Q: The target is the bacterial oxidative damage protection protein, with this sequence: MAKIKCARCGQEKEGLAEIPFKNELGEKLGEQTCQDCWQAWVGQQLMLMNEYRLDPMNEEHSKFLDEEMKKFLNLT

The starting antibody Fv, numbered sequentially along each chain, is: VH: QVQLVQSGAEVKKPGSSVKVSCKASGGTNSIQSSSWVRQAPGQGLEYLGWIFIPLGDTKYNEKFKGRVTITADKSTSTAYMELSSLRSEDTAVYYCARSIYNRGTFLLFAYWGQGTMVTVSS VL: DVVMTQSPLSLPVTLGQPASISCRSSQSLLDSSGNYRLYWFQQRPGQSPRRLIYKVSDRDSGVPDRFSGSGSGTDFTLKISRVEAEDVGVYYCMQSVQYHDTFGQGTKLEIK

The two are predicted to dock like this:
Amino acid sequence: MAKIKCARCGQEKEGLAEIPFKNELGEKLGEQTCQDCWQAWVGQQLMLMNEYRLDPMNEEHSKFLDEEMKKFLNLT
Amino acid sequence: QVQLVQSGAEVKKPGSSVKVSCKASGGTNSIQSSSWVRQAPGQGLEYLGWIFIPLGDTKYNEKFKGRVTITADKSTSTAYMELSSLRSEDTAVYYCARSIYNRGTFLLFAYWGQGTMVTVSS
Amino acid sequence: DVVMTQSPLSLPVTLGQPASISCRSSQSLLDSSGNYRLYWFQQRPGQSPRRLIYKVSDRDSGVPDRFSGSGSGTDFTLKISRVEAEDVGVYYCMQSVQYHDTFGQGTKLEIK
């Protein structure tokens, strides 16, 4: 896996093994997010979904989660 | 810290409605949900419902089906609970509570308003 | 609804002695992230409820370490290692795993 400079932690680390989305957001993750910070987001997303009863299949909930992901991972 | 201030006490007749407000100060850049709980005199706590303030999604305790409406105004950081078709058994202190999330920190059910006494009498 | 059952409902305690409050749920409180969504609240006389414990055992900021929570599955306990005069009030457990949130009946703690 190629090393990238992570936008969240600022370290040069291994990038994502698999890109989770086939869109612009997936491209940003591949360029800007290390595997460790991605795992941290996955844990955070589960907490948000449980606390706020969010459904990733719901369009508005999914958009909200995407915006929180961008903030959490410091994506540009 | 977030502080929650509720509207003042109300005396209502049976069959009328009441609307209680809950304004938050602080936490303006945080994601919030507002829950509503009541306590009849000498009794325990009873959950009414909540609103997810960013999106306006609500869920209600089925016991109050059709009588409770919860809304929010994001611009004023204020949530509202309206209870219609009031009965004498709705006499209680009504509390709002807030859960706050900010960049990985959860403050779940951490903030409570001072309570609003609603008395329903003929 | 998830039914939350507390015992005892009345708890007179000698000052400086330990206290223990039991809370049992009608079903597991485990959520999909592996956390038990169980909370403890304290309501002092004439005051609003105050959060003490979240996720079974995590103390809220400013809560003395004489308060501790434990449990799993459907059985949970709040303990006060040494009861102080300021601990007088009613204690509630609450679940937030199944909508809607439900409270135990409350346990009234008094100094004998």

A: Every structure and binding outcome discussed here is a computed prediction, not a measurement.

Q: What happens in the first step, Q32M/D31L, in heavy-chain CDR-H1 and light-chain CDR-L1 respectively?

A: Predicted affinity is lower, so the start remains the working design. Originally, heavy-chain Q32 grazes target Y52 and light-chain D31 rests against target N50. The variant cannot be placed reliably, and neither substitution can be blamed individually.

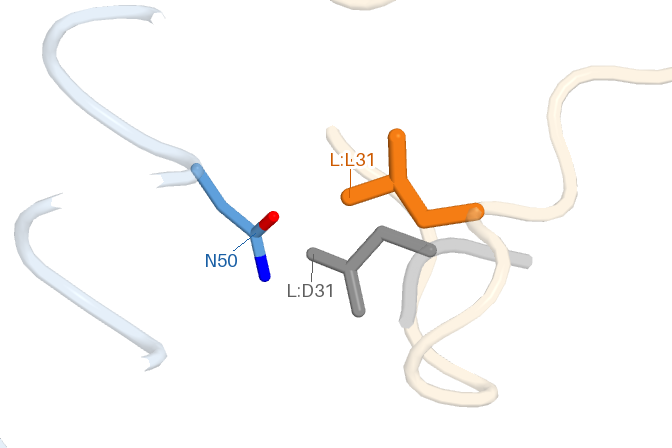
Light-chain D31L beside target N50, with the old side chain gray, the new one orange and target residues blue. The close-ups each come from a single predicted structure, whose polar contacts are dashed; the description keeps to bonds found in a majority of the models.

Q: What about light-chain V97T, in CDR-L3?

A: It is predicted to be harmless, but is not kept. Valine and the similarly shaped threonine both only brush target R53, which may be why the added hydroxyl matters little.

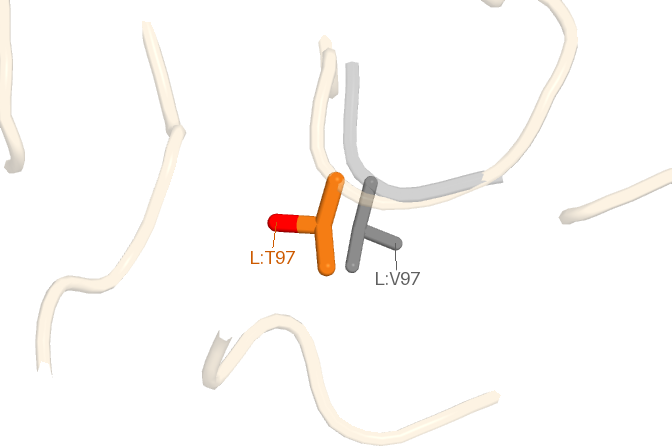
Light-chain V97T, with no target residue near enough to draw.

Q: And L55G/Y39F, in heavy-chain CDR-H2 and light-chain CDR-L1 respectively?

A: This is expected to be a weaker binder and is dropped. Beforehand, heavy-chain L55 lies against target H61, while light-chain Y39 skims target E51. Losing the leucine side chain could cost packing, but the variant has no dependable structure to confirm that.

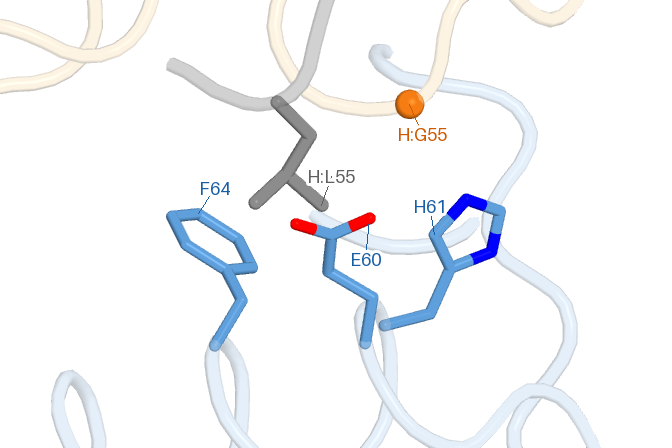
Heavy-chain L55G with target E60, H61 and F64.

Q: How does G104S/N35I fare, in heavy-chain CDR-H3 and light-chain CDR-L1 respectively?

A: Predicted affinity increases greatly, and both substitutions enter the working design. Heavy-chain G104 only grazes target Q44, light-chain N35 has no stable contact, and neither replacement holds on to the target.

The changes appear elsewhere. Heavy-chain S99 now meets target E51 and forms a backbone hydrogen bond with target Y52. Heavy-chain L55 trades target H61 for F64, and heavy-chain F106 leaves target M47 and L48. Serine is less flexible than glycine, so loop reshaping is plausible, but the credit belongs to the pair.

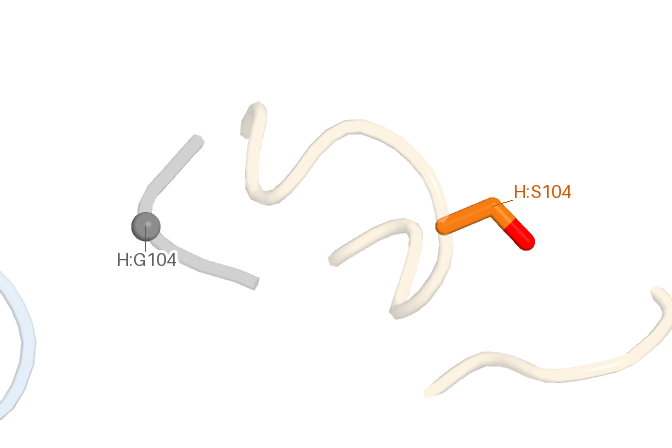
Heavy-chain G104S, with the old binder overlaid on the new pose and no target residue within drawing range.

Q: What does heavy-chain S33D do in CDR-H1?

A: It is predicted to be very harmful. The small serine sits against target Y52, whereas the aspartate variant finds no convincing placement. Burying a charge beside that aromatic ring is probably costly.

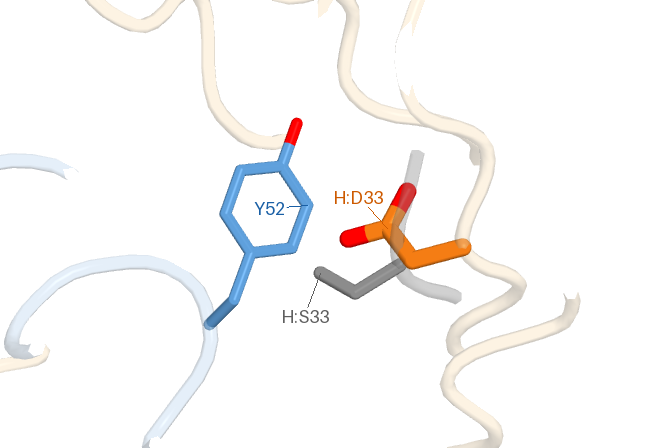
Heavy-chain S33D beside target Y52.

Q: And heavy-chain I31T, in the same loop?

A: The modelled interface deteriorates sharply. Isoleucine contacts target Y52, F64 and E68. Threonine retains the first two and the backbone hydrogen bond to Y52, but loses E68, while heavy-chain L55 loses target F64. This aromatic patch seems to prefer the larger, nonpolar side chain.

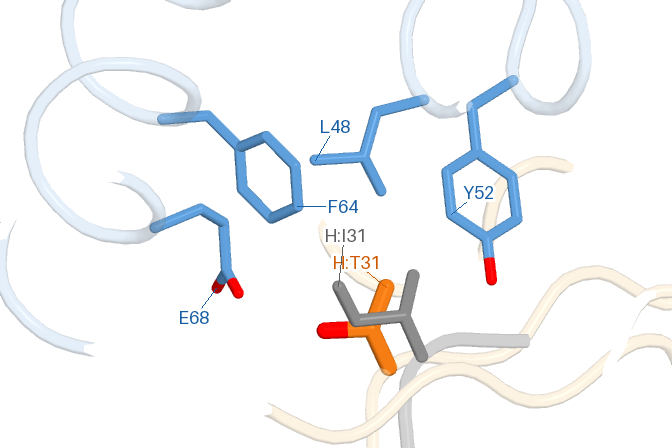
Heavy-chain I31T among target L48, Y52, F64 and E68.

Q: What comes of S104G/V97I, a heavy-chain reversion paired with a light-chain substitution?

A: Predicted affinity is much lower, so heavy-chain S104 stays. Neither position steadily contacts the target in the working design, and the variant's placement is uncertain. Light-chain I35 is still present, which suggests that the serine matters, although light-chain V97I could also be responsible.

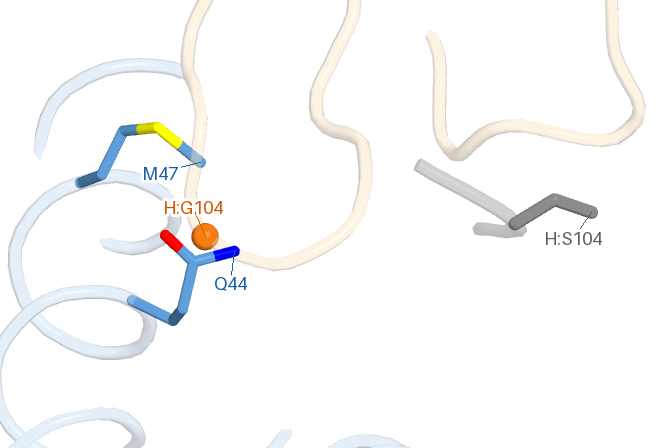
Heavy-chain S104G overlaid on the earlier pose, with target Q44 and M47.

Q: How about heavy-chain I31E/R103F, spanning CDR-H1 and CDR-H3?

A: A far weaker binder is expected, with no trustworthy bound structure. Glutamate would put a negative charge where heavy-chain I31 meets target Y52, F64 and the acidic E68. Phenylalanine removes the salt bridge from heavy-chain R103 to target E68, though also a possible repulsion with target K71. Either substitution could account for the loss.

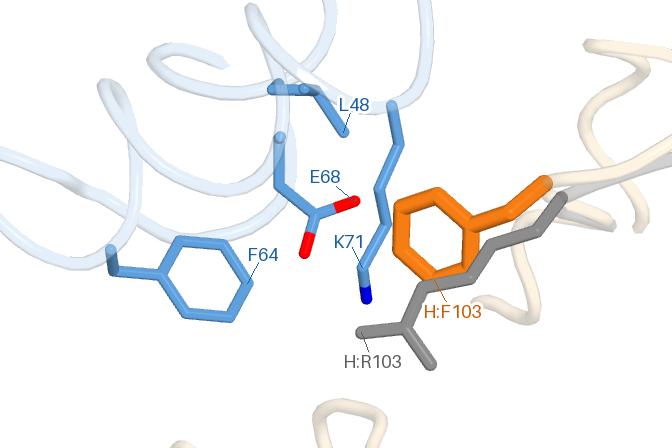
Heavy-chain R103F with target L48, F64, E68 and K71.

Q: And heavy-chain I31M/L55T?

A: Predicted affinity decreases steeply, and the variant cannot be positioned with confidence. Both original residues touch target F64, with heavy-chain L55 also reaching target E60. Flexible methionine and short, polar threonine may fit this surface poorly, but their effects cannot be separated.

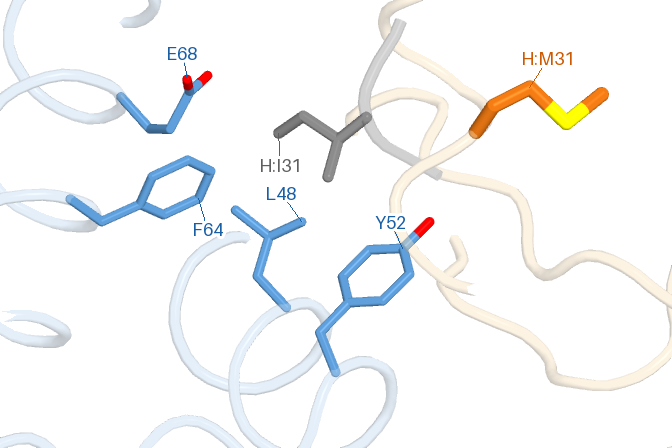
Heavy-chain I31M overlaid on the earlier pose, with target L48, Y52, F64 and E68.

Q: What does light-chain G34D do in CDR-L1?

A: Predicted affinity is essentially unchanged, and glycine stays. Neither residue makes a lasting target contact, so the added charge apparently has little to act on.

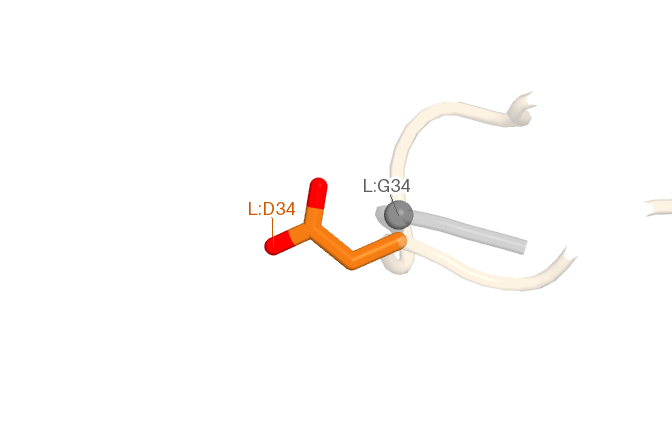
Light-chain G34D, with no target residue close enough to show.

Q: And nearby light-chain D31T?

A: The modelled interface is about as good as before, and the substitution is not adopted. Aspartate only brushes target N50, and threonine has no steady partner. Light-chain I35 gains contact with target N50 and light-chain R51 forms a salt bridge to target E51, while heavy-chain K59 loses target R53. These shifts may offset one another.

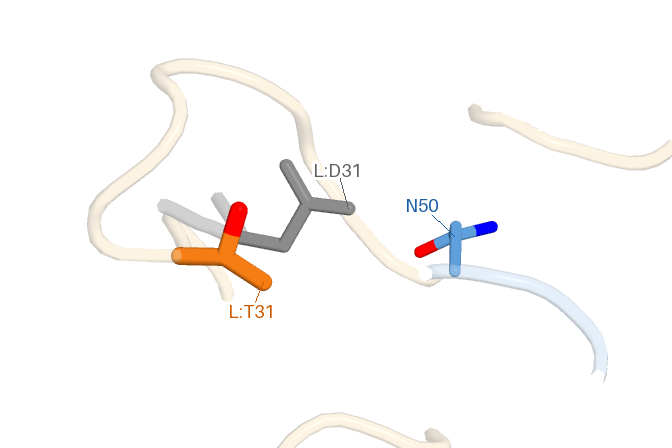
Light-chain D31T beside target N50.

Q: What happens with heavy-chain L55V alone?

A: This step is predicted to be strongly harmful. Leucine contacts target E60 and F64, whereas valine contacts E60 and H61. Heavy-chain L108 also loses target Y52, and light-chain S33 loses its hydrogen bond to target N50. Being hydrophobic seems insufficient here, since valine is one carbon shorter and may not reach target F64.

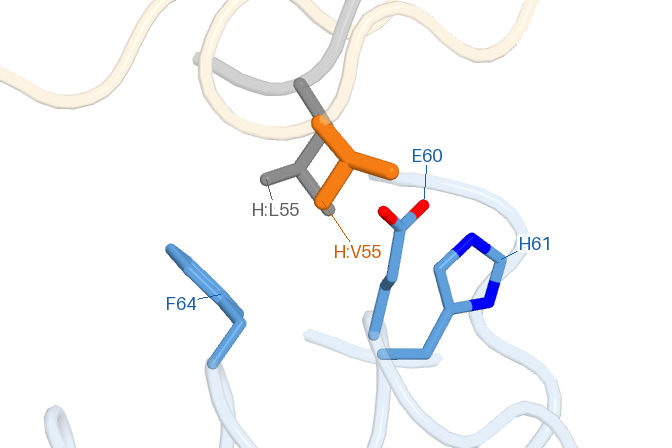
Heavy-chain L55V with target E60, H61 and F64.

Q: What about heavy-chain F52Y, also in CDR-H2?

A: Predicted affinity is far lower. Phenylalanine nestles against target Y52, L54 and F64. With tyrosine, the antibody binds differently in the model, and the new residue touches target F21 and hydrogen-bonds to target S62. The original hydrophobic site probably cannot accommodate the hydroxyl.

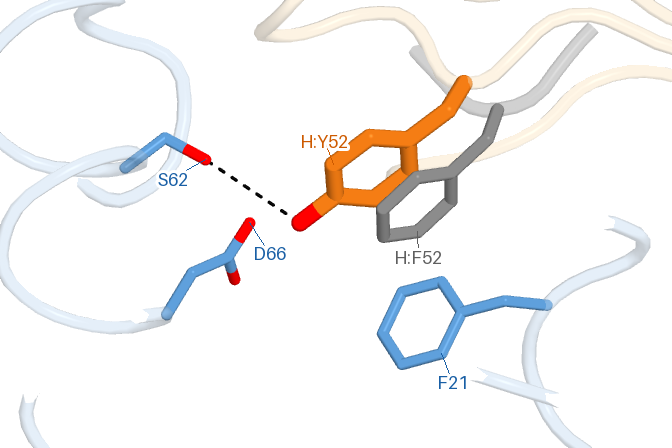
Heavy-chain F52Y, with the old binder overlaid on the new pose, beside target F21, S62 and D66.

Q: How does heavy-chain F106L fare in CDR-H3?

A: The modelled interface improves, and this becomes the working design. Leucine keeps phenylalanine's contact with target F72, though not its backbone hydrogen bond to target Q44. Elsewhere, heavy-chain L55 gains target H61, and light-chain R37 forms a salt bridge with target E51. A smaller hydrophobic side chain may let the surrounding loops settle more favorably.

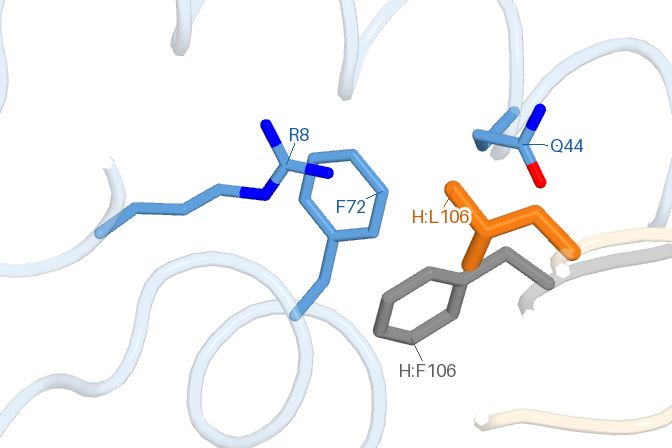
Heavy-chain F106L with target R8, Q44 and F72.

Q: What does light-chain G34D do in this background?

A: Again it is predicted to be harmless and is left out. The position still has no persistent contact with the target.

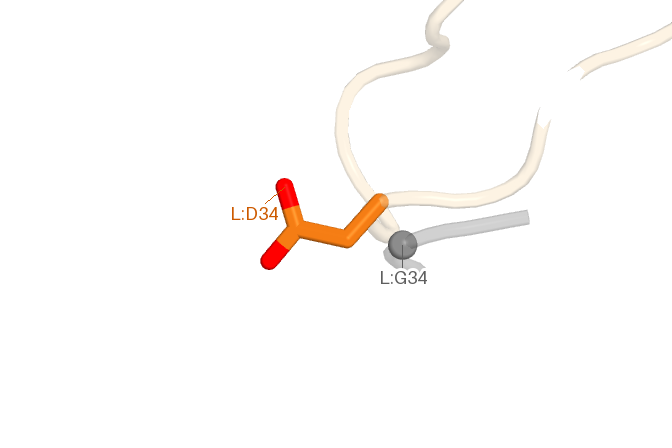
Light-chain G34D, with the old binder overlaid on the new pose and no target residue near enough to draw.

Q: And F52W/V97W, heavy-chain and light-chain respectively?

A: The pair is expected to give a much weaker binder, with no reliable placement. Tryptophan may be too bulky where heavy-chain F52 meets target Y52, L54 and F64. It could also crowd light-chain position 97, where valine just grazes target R53.

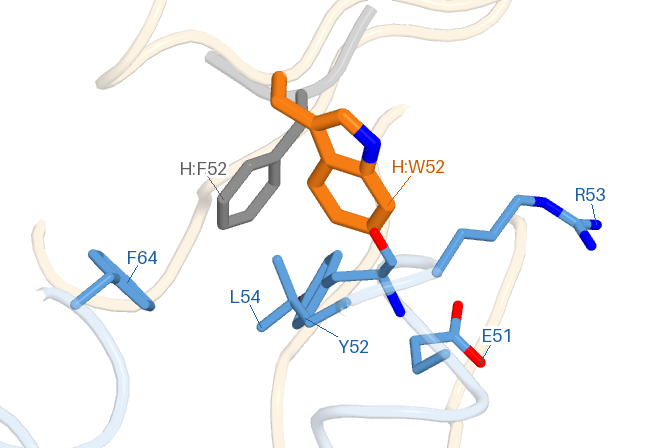
Heavy-chain F52W overlaid on the earlier pose, with target E51, Y52, R53, L54 and F64.

Q: What about heavy-chain A110Q, in CDR-H3?

A: Predicted affinity stays about level, and alanine is retained. Neither residue steadily engages the target. Heavy-chain L108 loses target Y52 and light-chain R37 loses its salt bridge to target E51, which suggests that neither contact is essential.

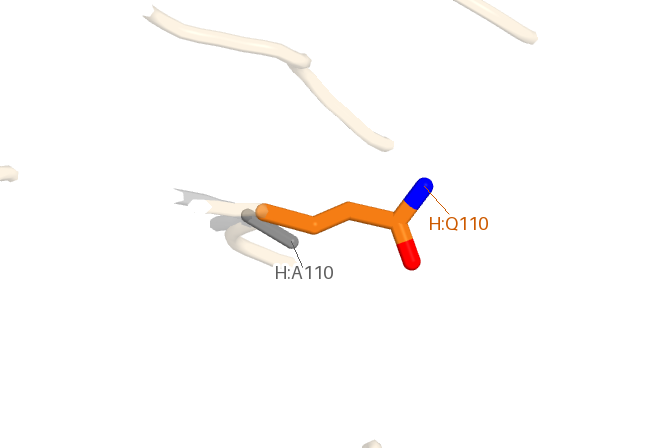
Heavy-chain A110Q, with no target residue within drawing range.

Q: And heavy-chain Q32M on its own?

A: The modelled interface deteriorates greatly, so glutamine stays. Glutamine only skims target Y52, while methionine presses against both Y52 and F64. However, neighboring heavy-chain I31 loses its packing against both, along with its backbone hydrogen bond. Methionine appears to gain its contacts by displacing a more valuable residue.

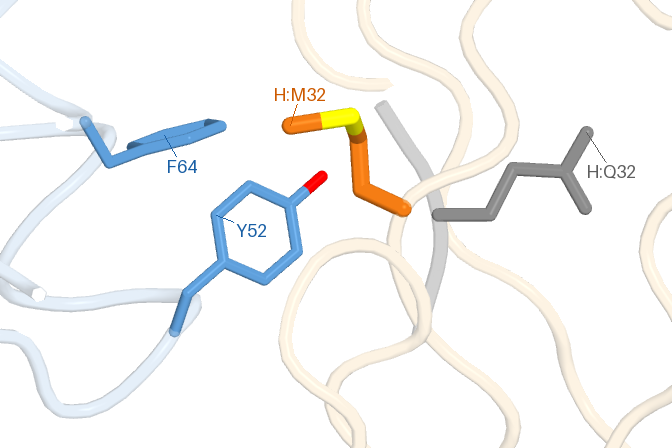
Heavy-chain Q32M with target Y52 and F64.

Q: Which design comes out best overall?

A: The one carrying heavy-chain G104S/F106L and light-chain N35I. Its predicted affinity is far higher than the start's, and its interface is modelled with confidence. Its sequence is: VH: QVQLVQSGAEVKKPGSSVKVSCKASGGTNSIQSSSWVRQAPGQGLEYLGWIFIPLGDTKYNEKFKGRVTITADKSTSTAYMELSSLRSEDTAVYYCARSIYNRSTLLLFAYWGQGTMVTVSS VL: DVVMTQSPLSLPVTLGQPASISCRSSQSLLDSSGIYRLYWFQQRPGQSPRRLIYKVSDRDSGVPDRFSGSGSGTDFTLKISRVEAEDVGVYYCMQSVQYHDTFGQGTKLEIK

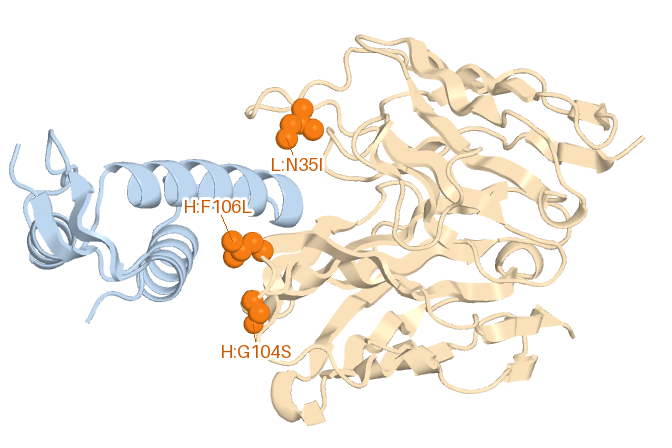
The whole final complex, with the target pale blue, the binder pale orange and side chains that differ from the start as orange spheres.

Q: What does this target want from a binder?

A: The predictions favor closely fitted nonpolar side chains around target Y52 and F64: isoleucine at heavy-chain 31, phenylalanine at heavy-chain 52 and leucine at heavy-chain 55. Even conservative substitutions at these three are predicted to be very harmful. Alongside them, heavy-chain 33 does better as a small, neutral serine, and heavy-chain 32 as a glutamine that leaves its neighbor in place.

Polar contacts surround this core in the model, although their individual worth is mostly untested. Heavy-chain R103 pairs with target E68, light-chain D101 pairs with target R53, and light-chain S32 and S33 hydrogen-bond to target N50. Heavy-chain Y101 hydrogen-bonds to target Q44 while covering M47, L48 and Y52.

The predictions also favor leucine over phenylalanine at heavy-chain 106, against target F72, and heavy-chain S104 together with light-chain I35, which probably act indirectly. They argue against bringing charge or extra hydroxyls into the aromatic patch, shortening the side chains that reach it, or adding contacts that displace those already there.